User: The target is a glycosyl transferase family 3 N-terminal domain-containing protein from Gammaproteobacteria.

Target sequence: MQDEDIMTGEMLVETVENQLADGNPIQVKETLMRLMMTGTPREEAIEMIACALSVEVFDVVKNGGSFDLKRYAENLSALPDMPWEFED

Starting minibinder: PSRARLRLRRRFAHYRPPLEEYVRRKRAEEGLPPATSPAEEEEQIRYYLSELLNEHFGLKPPAAQ

A model of the two together, with the target as the first chain:
Amino acid sequence: MQDEDIMTGEMLVETVENQLADGNPIQVKETLMRLMMTGTPREEAIEMIACALSVEVFDVVKNGGSFDLKRYAENLSALPDMPWEFED
Amino acid sequence: PSRARLRLRRRFAHYRPPLEEYVRRKRAEEGLPPATSPAEEEEQIRYYLSELLNEHFGLKPPAAQ
Repeated sequence: MQDEDIMTGEMLVETVENQLADGNPIQVKETLMRLMMTGTPREEAIEMIACALSVEVFDVVKNGGSFDLKRYAENLSALPDMPWEFED
Repeated sequence: PSRARLRLRRRFAHYRPPLEEYVRRKRAEEGLPPATSPAEEEEQIRYYLSELLNEHFGLKPPAAQ
């Protein structure tokens, strides 16, 4: 039996793959290419991008707002560093 | 699993209570009853999370004007 939290994490990974396929936002593709150029395997880079996406997802969940592309792009540019993790 | 995958798993566990509240709120807005079992709750969470992702994060085509 799969862990339910693994299943929802896979939904975010799939969303990142869809963002890459659509080319929107372009910052996702740019970040993936940068991470791979600096030695991160693609699968891990996608998972890192999904972590940044989760910030936006849970902000919508908690606050009812909408996608903040500026914040997403800023967090993407910080990868592989994840500064939002220090707010736990 | 990778370090990134473990971090993502941990985030979903941490945010599980707000996610449950979000689902309850969305269902109340639609006049629908809350989940009556853990299995039903998991199904509802996945459904509403999928809808949120489609609406907010590039999976949904732009609406016609």

All structures and effects on binding are computed, not measured. What does R9L/Y15R/H56A do to the binder?

Advisor: Originally, R9 touches target I6, Y15 target F58 and K62, and H56 target V60 and S66. These substitutions are predicted to impair binding. L9 only grazes target D5, R15 keeps just target F58, and A56 meets target F67. Thinner packing may be responsible, and the starting design remains the current lead.

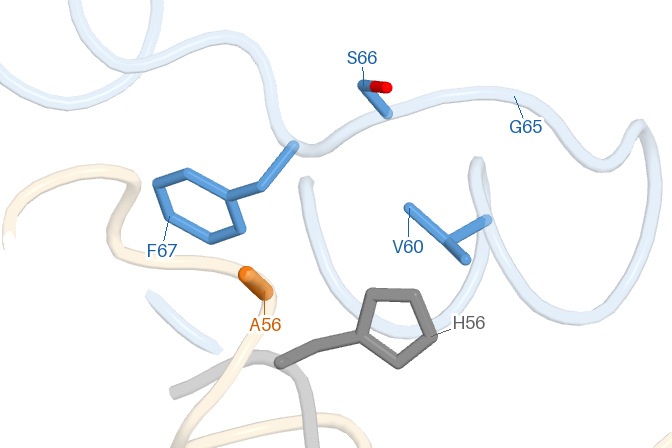
H56A beside target V60, S66 and F67, with the old side chain gray, the new one orange and target residues blue. Throughout, dashed lines are the polar contacts of just the one model drawn; only those that persist from model to model count as bonds in the text.

User: What about F12L/L52Y?

Advisor: F12 lies against target T8, G9, L12 and F58, and L52 against target V60. The modelled interaction gets weaker. Y52 adds target V57, but the new leucine reaches only target D5 and T8, perhaps being too short for the hydrophobic patch.

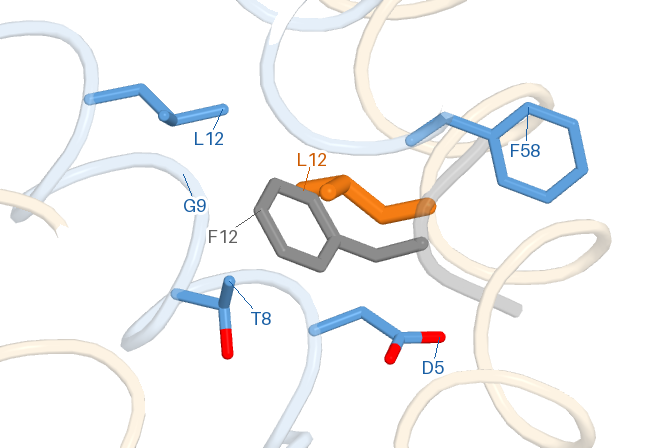
F12L among target D5, T8, L12 and F58.

User: And Y15M/L52K?

Advisor: Y15 contacts target F58 and K62, and L52 target V60. Predicted affinity falls. M15 touches target V57 and F58, while binder F12 loses target F58. K52 still meets target V60, where a charge may be unwelcome.

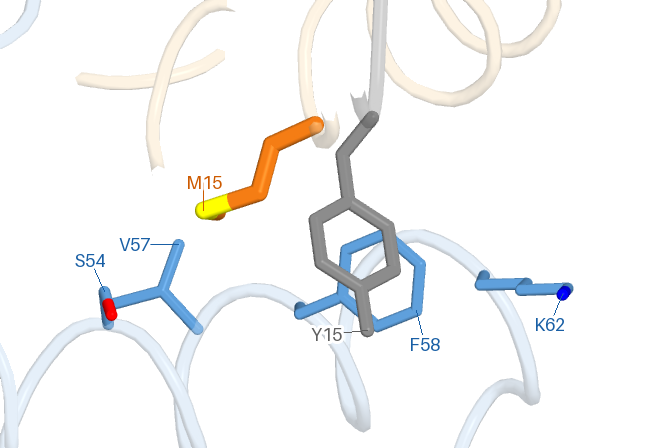
Y15M near target V57, F58 and K62.

User: What does P18D do alone?

Advisor: P18, in the first helix, rests on target K62. The substitution is predicted to improve binding and joins the current lead. D18 keeps that contact, while binder H14 and L19 gain target F86 and F58, respectively. An acid beside lysine, or a helix relieved of proline, could explain it.

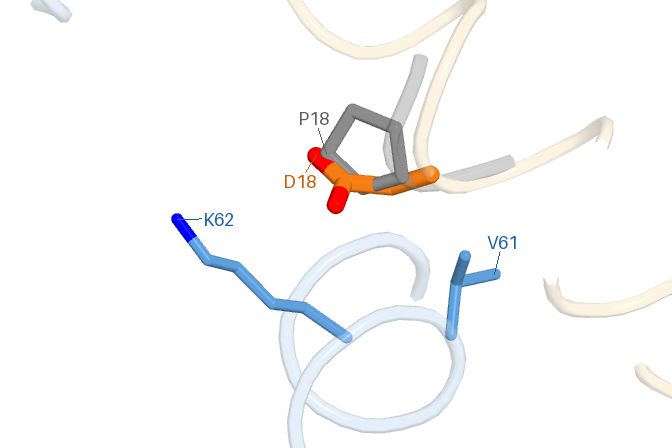
P18D beside target V61 and K62.

User: How does F12M/R46I fare?

Advisor: F12 now touches target D5, T8, G9, L12 and F58, and R46 target M7 and M11. The pair is predicted to be harmless but brings no gain, so it is not kept. Both replacements preserve those contacts, suggesting that other nonpolar surfaces can serve.

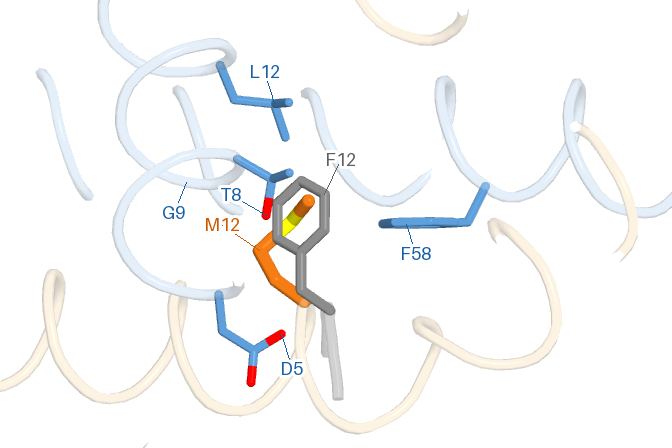
F12M among target T8, G9, L12 and F58.

User: And S2F/D18K/L53V?

Advisor: S2 hydrogen-bonds to target E47, D18 touches target K62, and binder L53 sits on target M11 and L12. This design is expected to be a weaker binder. F2 and K18 merely brush the target, and V53 meets target T15 instead. The lost hydrogen bond, repulsion between lysines and reduced packing could each contribute.

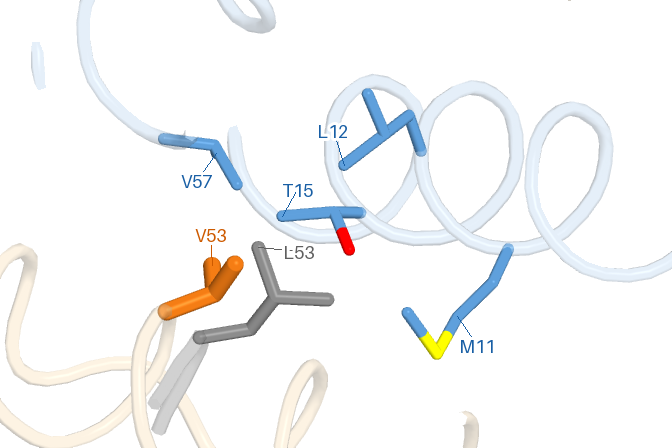
Binder L53V near target M11, L12 and T15.

User: What happens with A4H/L8D?

Advisor: In the first helix, A4 contacts target E47 and M48, and L8 target A50 and C51. The pair is predicted to be harmful. The binder shifts, H4 skims target E47, and D8 finds no stable partner. Aspartate probably suits that nonpolar patch poorly.

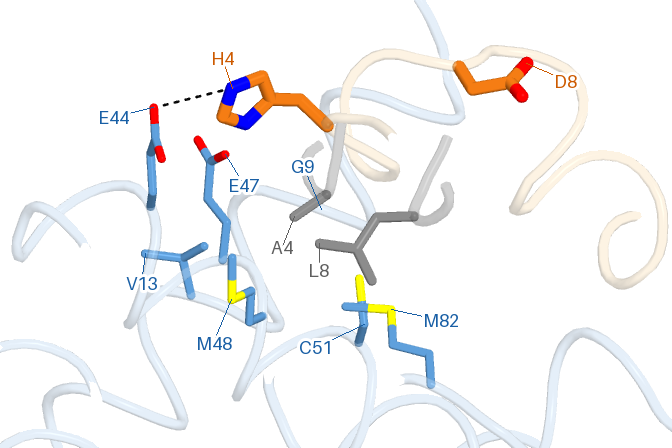
A4H/L8D near target E47, M48 and C51.

User: What about R5M/F12M?

Advisor: R5 forms a salt bridge with target E47, and F12 covers the patch around target L12 and F58. Predicted affinity rises, making this the current lead. M5 lies against target E47 without the bridge, and M12 keeps all of phenylalanine's partners. Methionine's flexible reach may succeed where leucine fell short at 12, although neither substitution is tested alone.

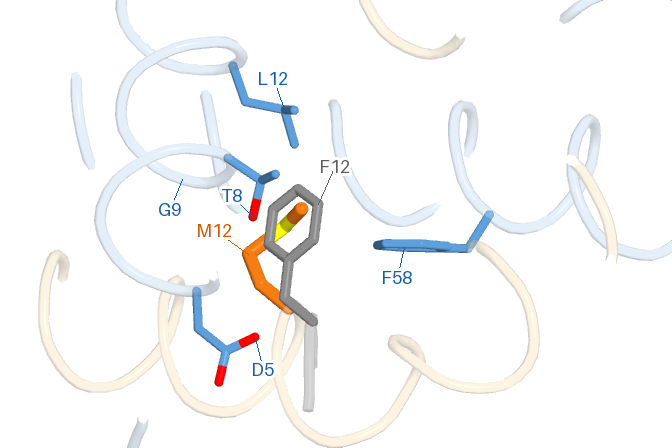
F12M with target D5, T8, G9, L12 and F58.

User: And Y15Q/H56L?

Advisor: Y15 meets target F58 and K62, and H56, in the second helix, target V60. The modelled interaction gets stronger, and both substitutions carry forward. Q15 retains target F58, L56 retains target V60, and binder R9 gains a salt bridge to target E4. Leucine plausibly matches valine better, but its contribution is not isolated.

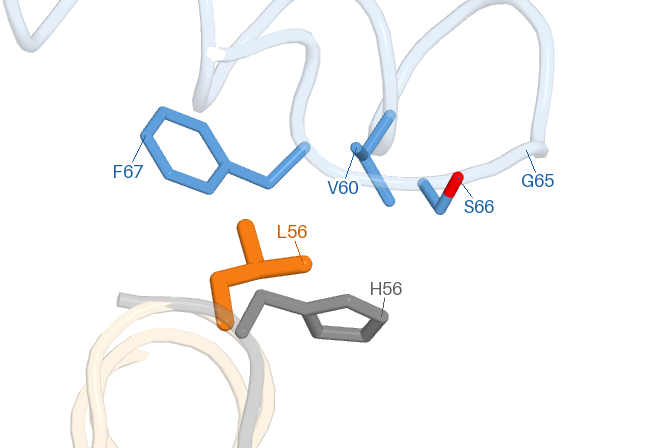
H56L beside target V60, S66 and F67.

User: What does R9M/L59G do?

Advisor: R9 contacts target E4, D5 and I6, while loop residue L59 touches target T15 and N18. Predicted affinity falls sharply. M9 meets target M1 and I6 with no salt bridge, and G59 has no lasting contact. Lost charge pairing and a looser tail are both plausible causes.

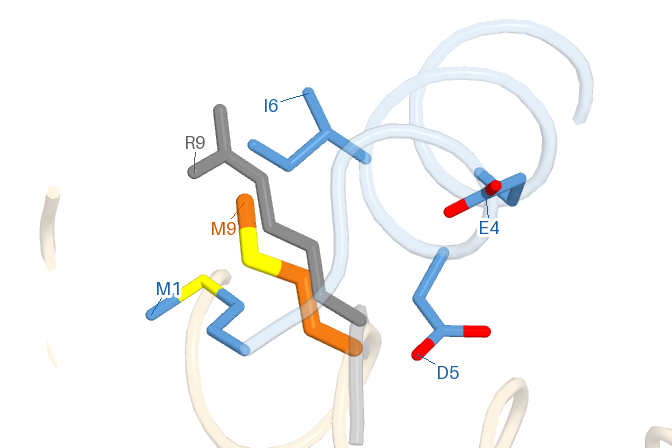
R9M near target M1, E4, D5 and I6.

User: How about L49I/F57L?

Advisor: In the second helix, L49 rests on target T8 and M11, and F57 on target T15, L53, V57 and F67. This design is expected to be a much weaker binder. I49 keeps only target M11, and L57 just grazes target T15, Q19 and N24. The aromatic ring probably fills a hydrophobic space that leucine cannot.

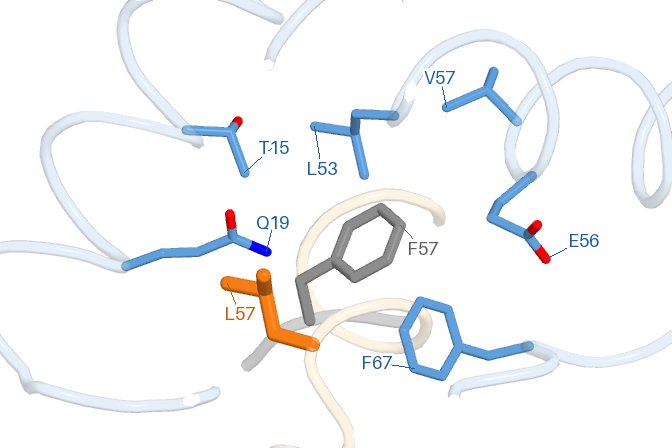
F57L among target T15, L53, V57 and F67.

User: And R9E/E42Q/L59G?

Advisor: R9 pairs with target E4, E42 brushes target M7, and L59 contacts target T15 and N18. The combination is predicted to impair binding severely. Q42 settles against target M7, but E9 keeps only target I6, and G59 disengages. Target E4 and D5 may repel E9, though L59G, shared with the previous position 9 design, could explain both results.

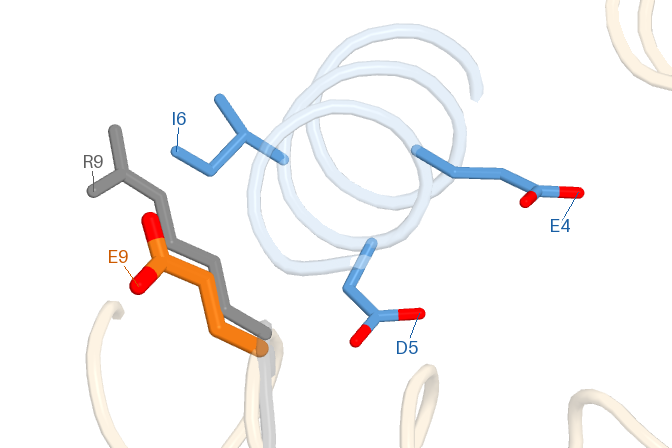
R9E beside target E4, D5 and I6.

User: What comes of Q15H/P17G/E42Q?

Advisor: Q15 touches target F58, P17 has no regular partner, and E42 hardly reaches target M7. Together they are predicted to be helpful, and this design becomes the current lead. H15 keeps target F58, G17 stays off the interface, and Q42 packs against target M7, although R9 loses its salt bridge. Removing a helical proline, or a negative charge near an acidic surface, may help; the contacts do not settle it.

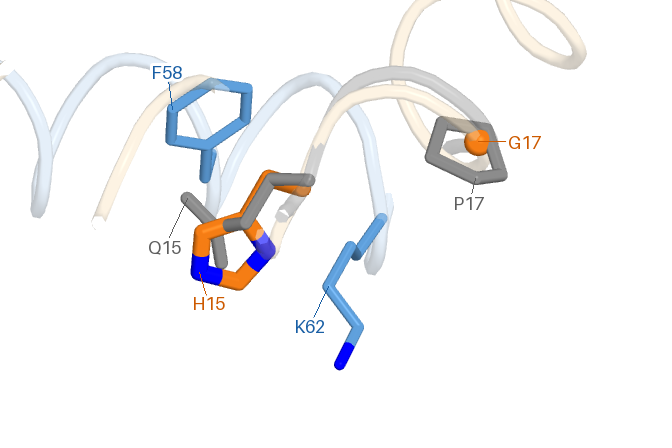
Q15H/P17G with target F58 and K62.

User: What about M12Y/R16H?

Advisor: M12 spans target D5, T8, G9, L12 and F58, while R16 touches target Q2 and E4 and forms a salt bridge with target D5. The modelled interaction gets far weaker. Y12 meets target E4, T8 and F58, and H16 only skims target E4. Tyrosine's hydroxyl may fit badly where phenylalanine was accepted, and the lost bridge may add to the cost.

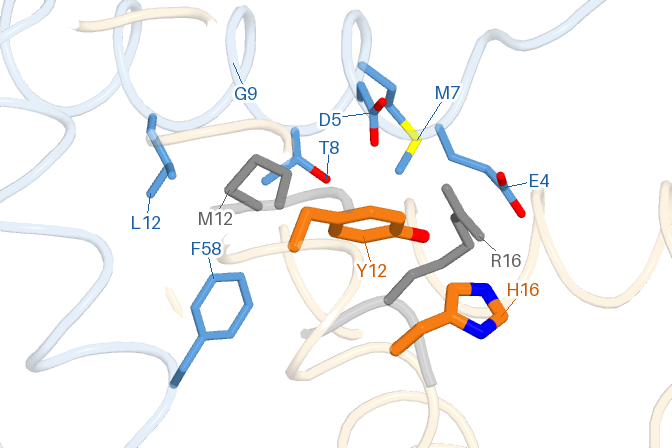
M12Y/R16H near target E4, D5, T8 and F58.

User: And H14R/L49V?

Advisor: H14 grazes target D88, and L49 contacts target T8 and M11. Predicted affinity is about unchanged, so the current lead stays. R14 forms a salt bridge with target E85, while V49 keeps only target M11. The gain and loss may cancel, or both may be minor.

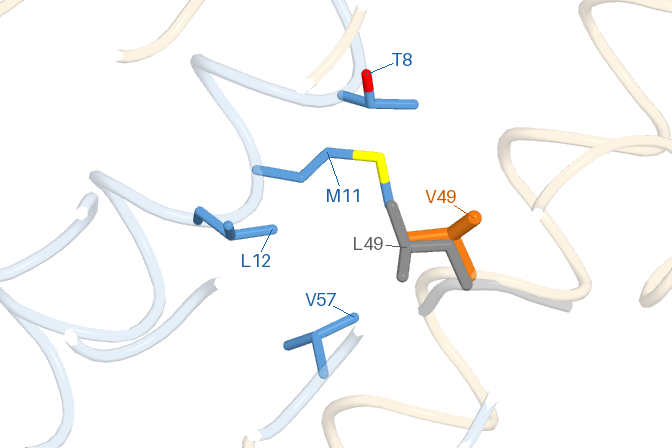
L49V near target T8, M11 and L12.

User: How does Q42L/R46W fare?

Advisor: Both original residues touch target M7, and R46 also meets target M11. The pair is predicted to be very harmful. L42 brushes target I6, and W46 lies on target I6 and M11, so neither holds target M7. Since isoleucine was tolerated at 46, tryptophan's bulk is a likelier problem than the lost charge.

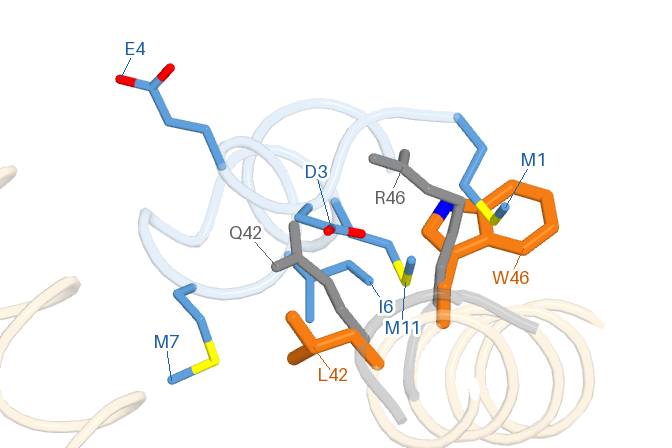
Q42L/R46W beside target I6, M7 and M11.

User: Which design is best overall, and what does this target want?

Advisor: The best carries R5M/F12M/Y15H/P17G/P18D/E42Q/H56L. It is expected to be a far stronger binder than the start, and its interface is confidently predicted.

Final sequence: PSRAMLRLRRRMAHHRGDLEEYVRRKRAEEGLPPATSPAEEQEQIRYYLSELLNELFGLKPPAAQ

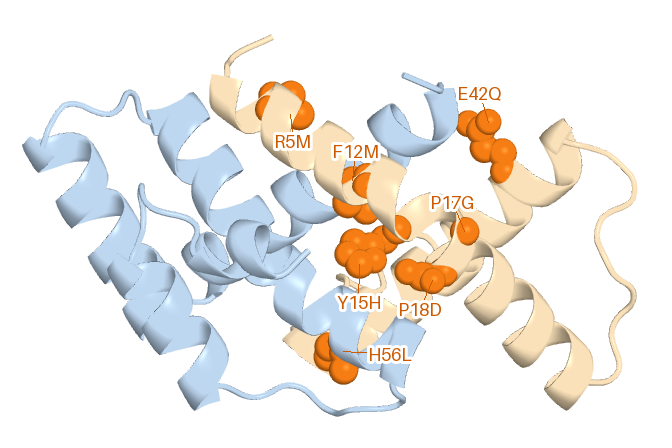
The final complex, with the target pale blue, the binder pale orange and side chains that differ from the start as orange spheres.

The predictions favor a hydrophobic core spread over both binder helices. In the first, L8 covers target A50 and C51, and methionine or phenylalanine at 12 reaches target L12 and F58. In the second, L49 and L53 cover target M11, L52 and L56 meet target V60, and aromatic F57 sits against target L53, V57 and F67.

Around that core, they favor arginines at 9 and 16 near the target's acidic N-terminus, S2 hydrogen-bonding to target E47, D18 beside target K62, and neutral Q42 on target M7. Only P18D is tested alone, so the other preferences are inferred from combinations and contacts.

The predictions argue against charge at binder positions 8 and 52, leucine or tyrosine at 12, tryptophan at 46, and smaller side chains at 53, 57 and 59.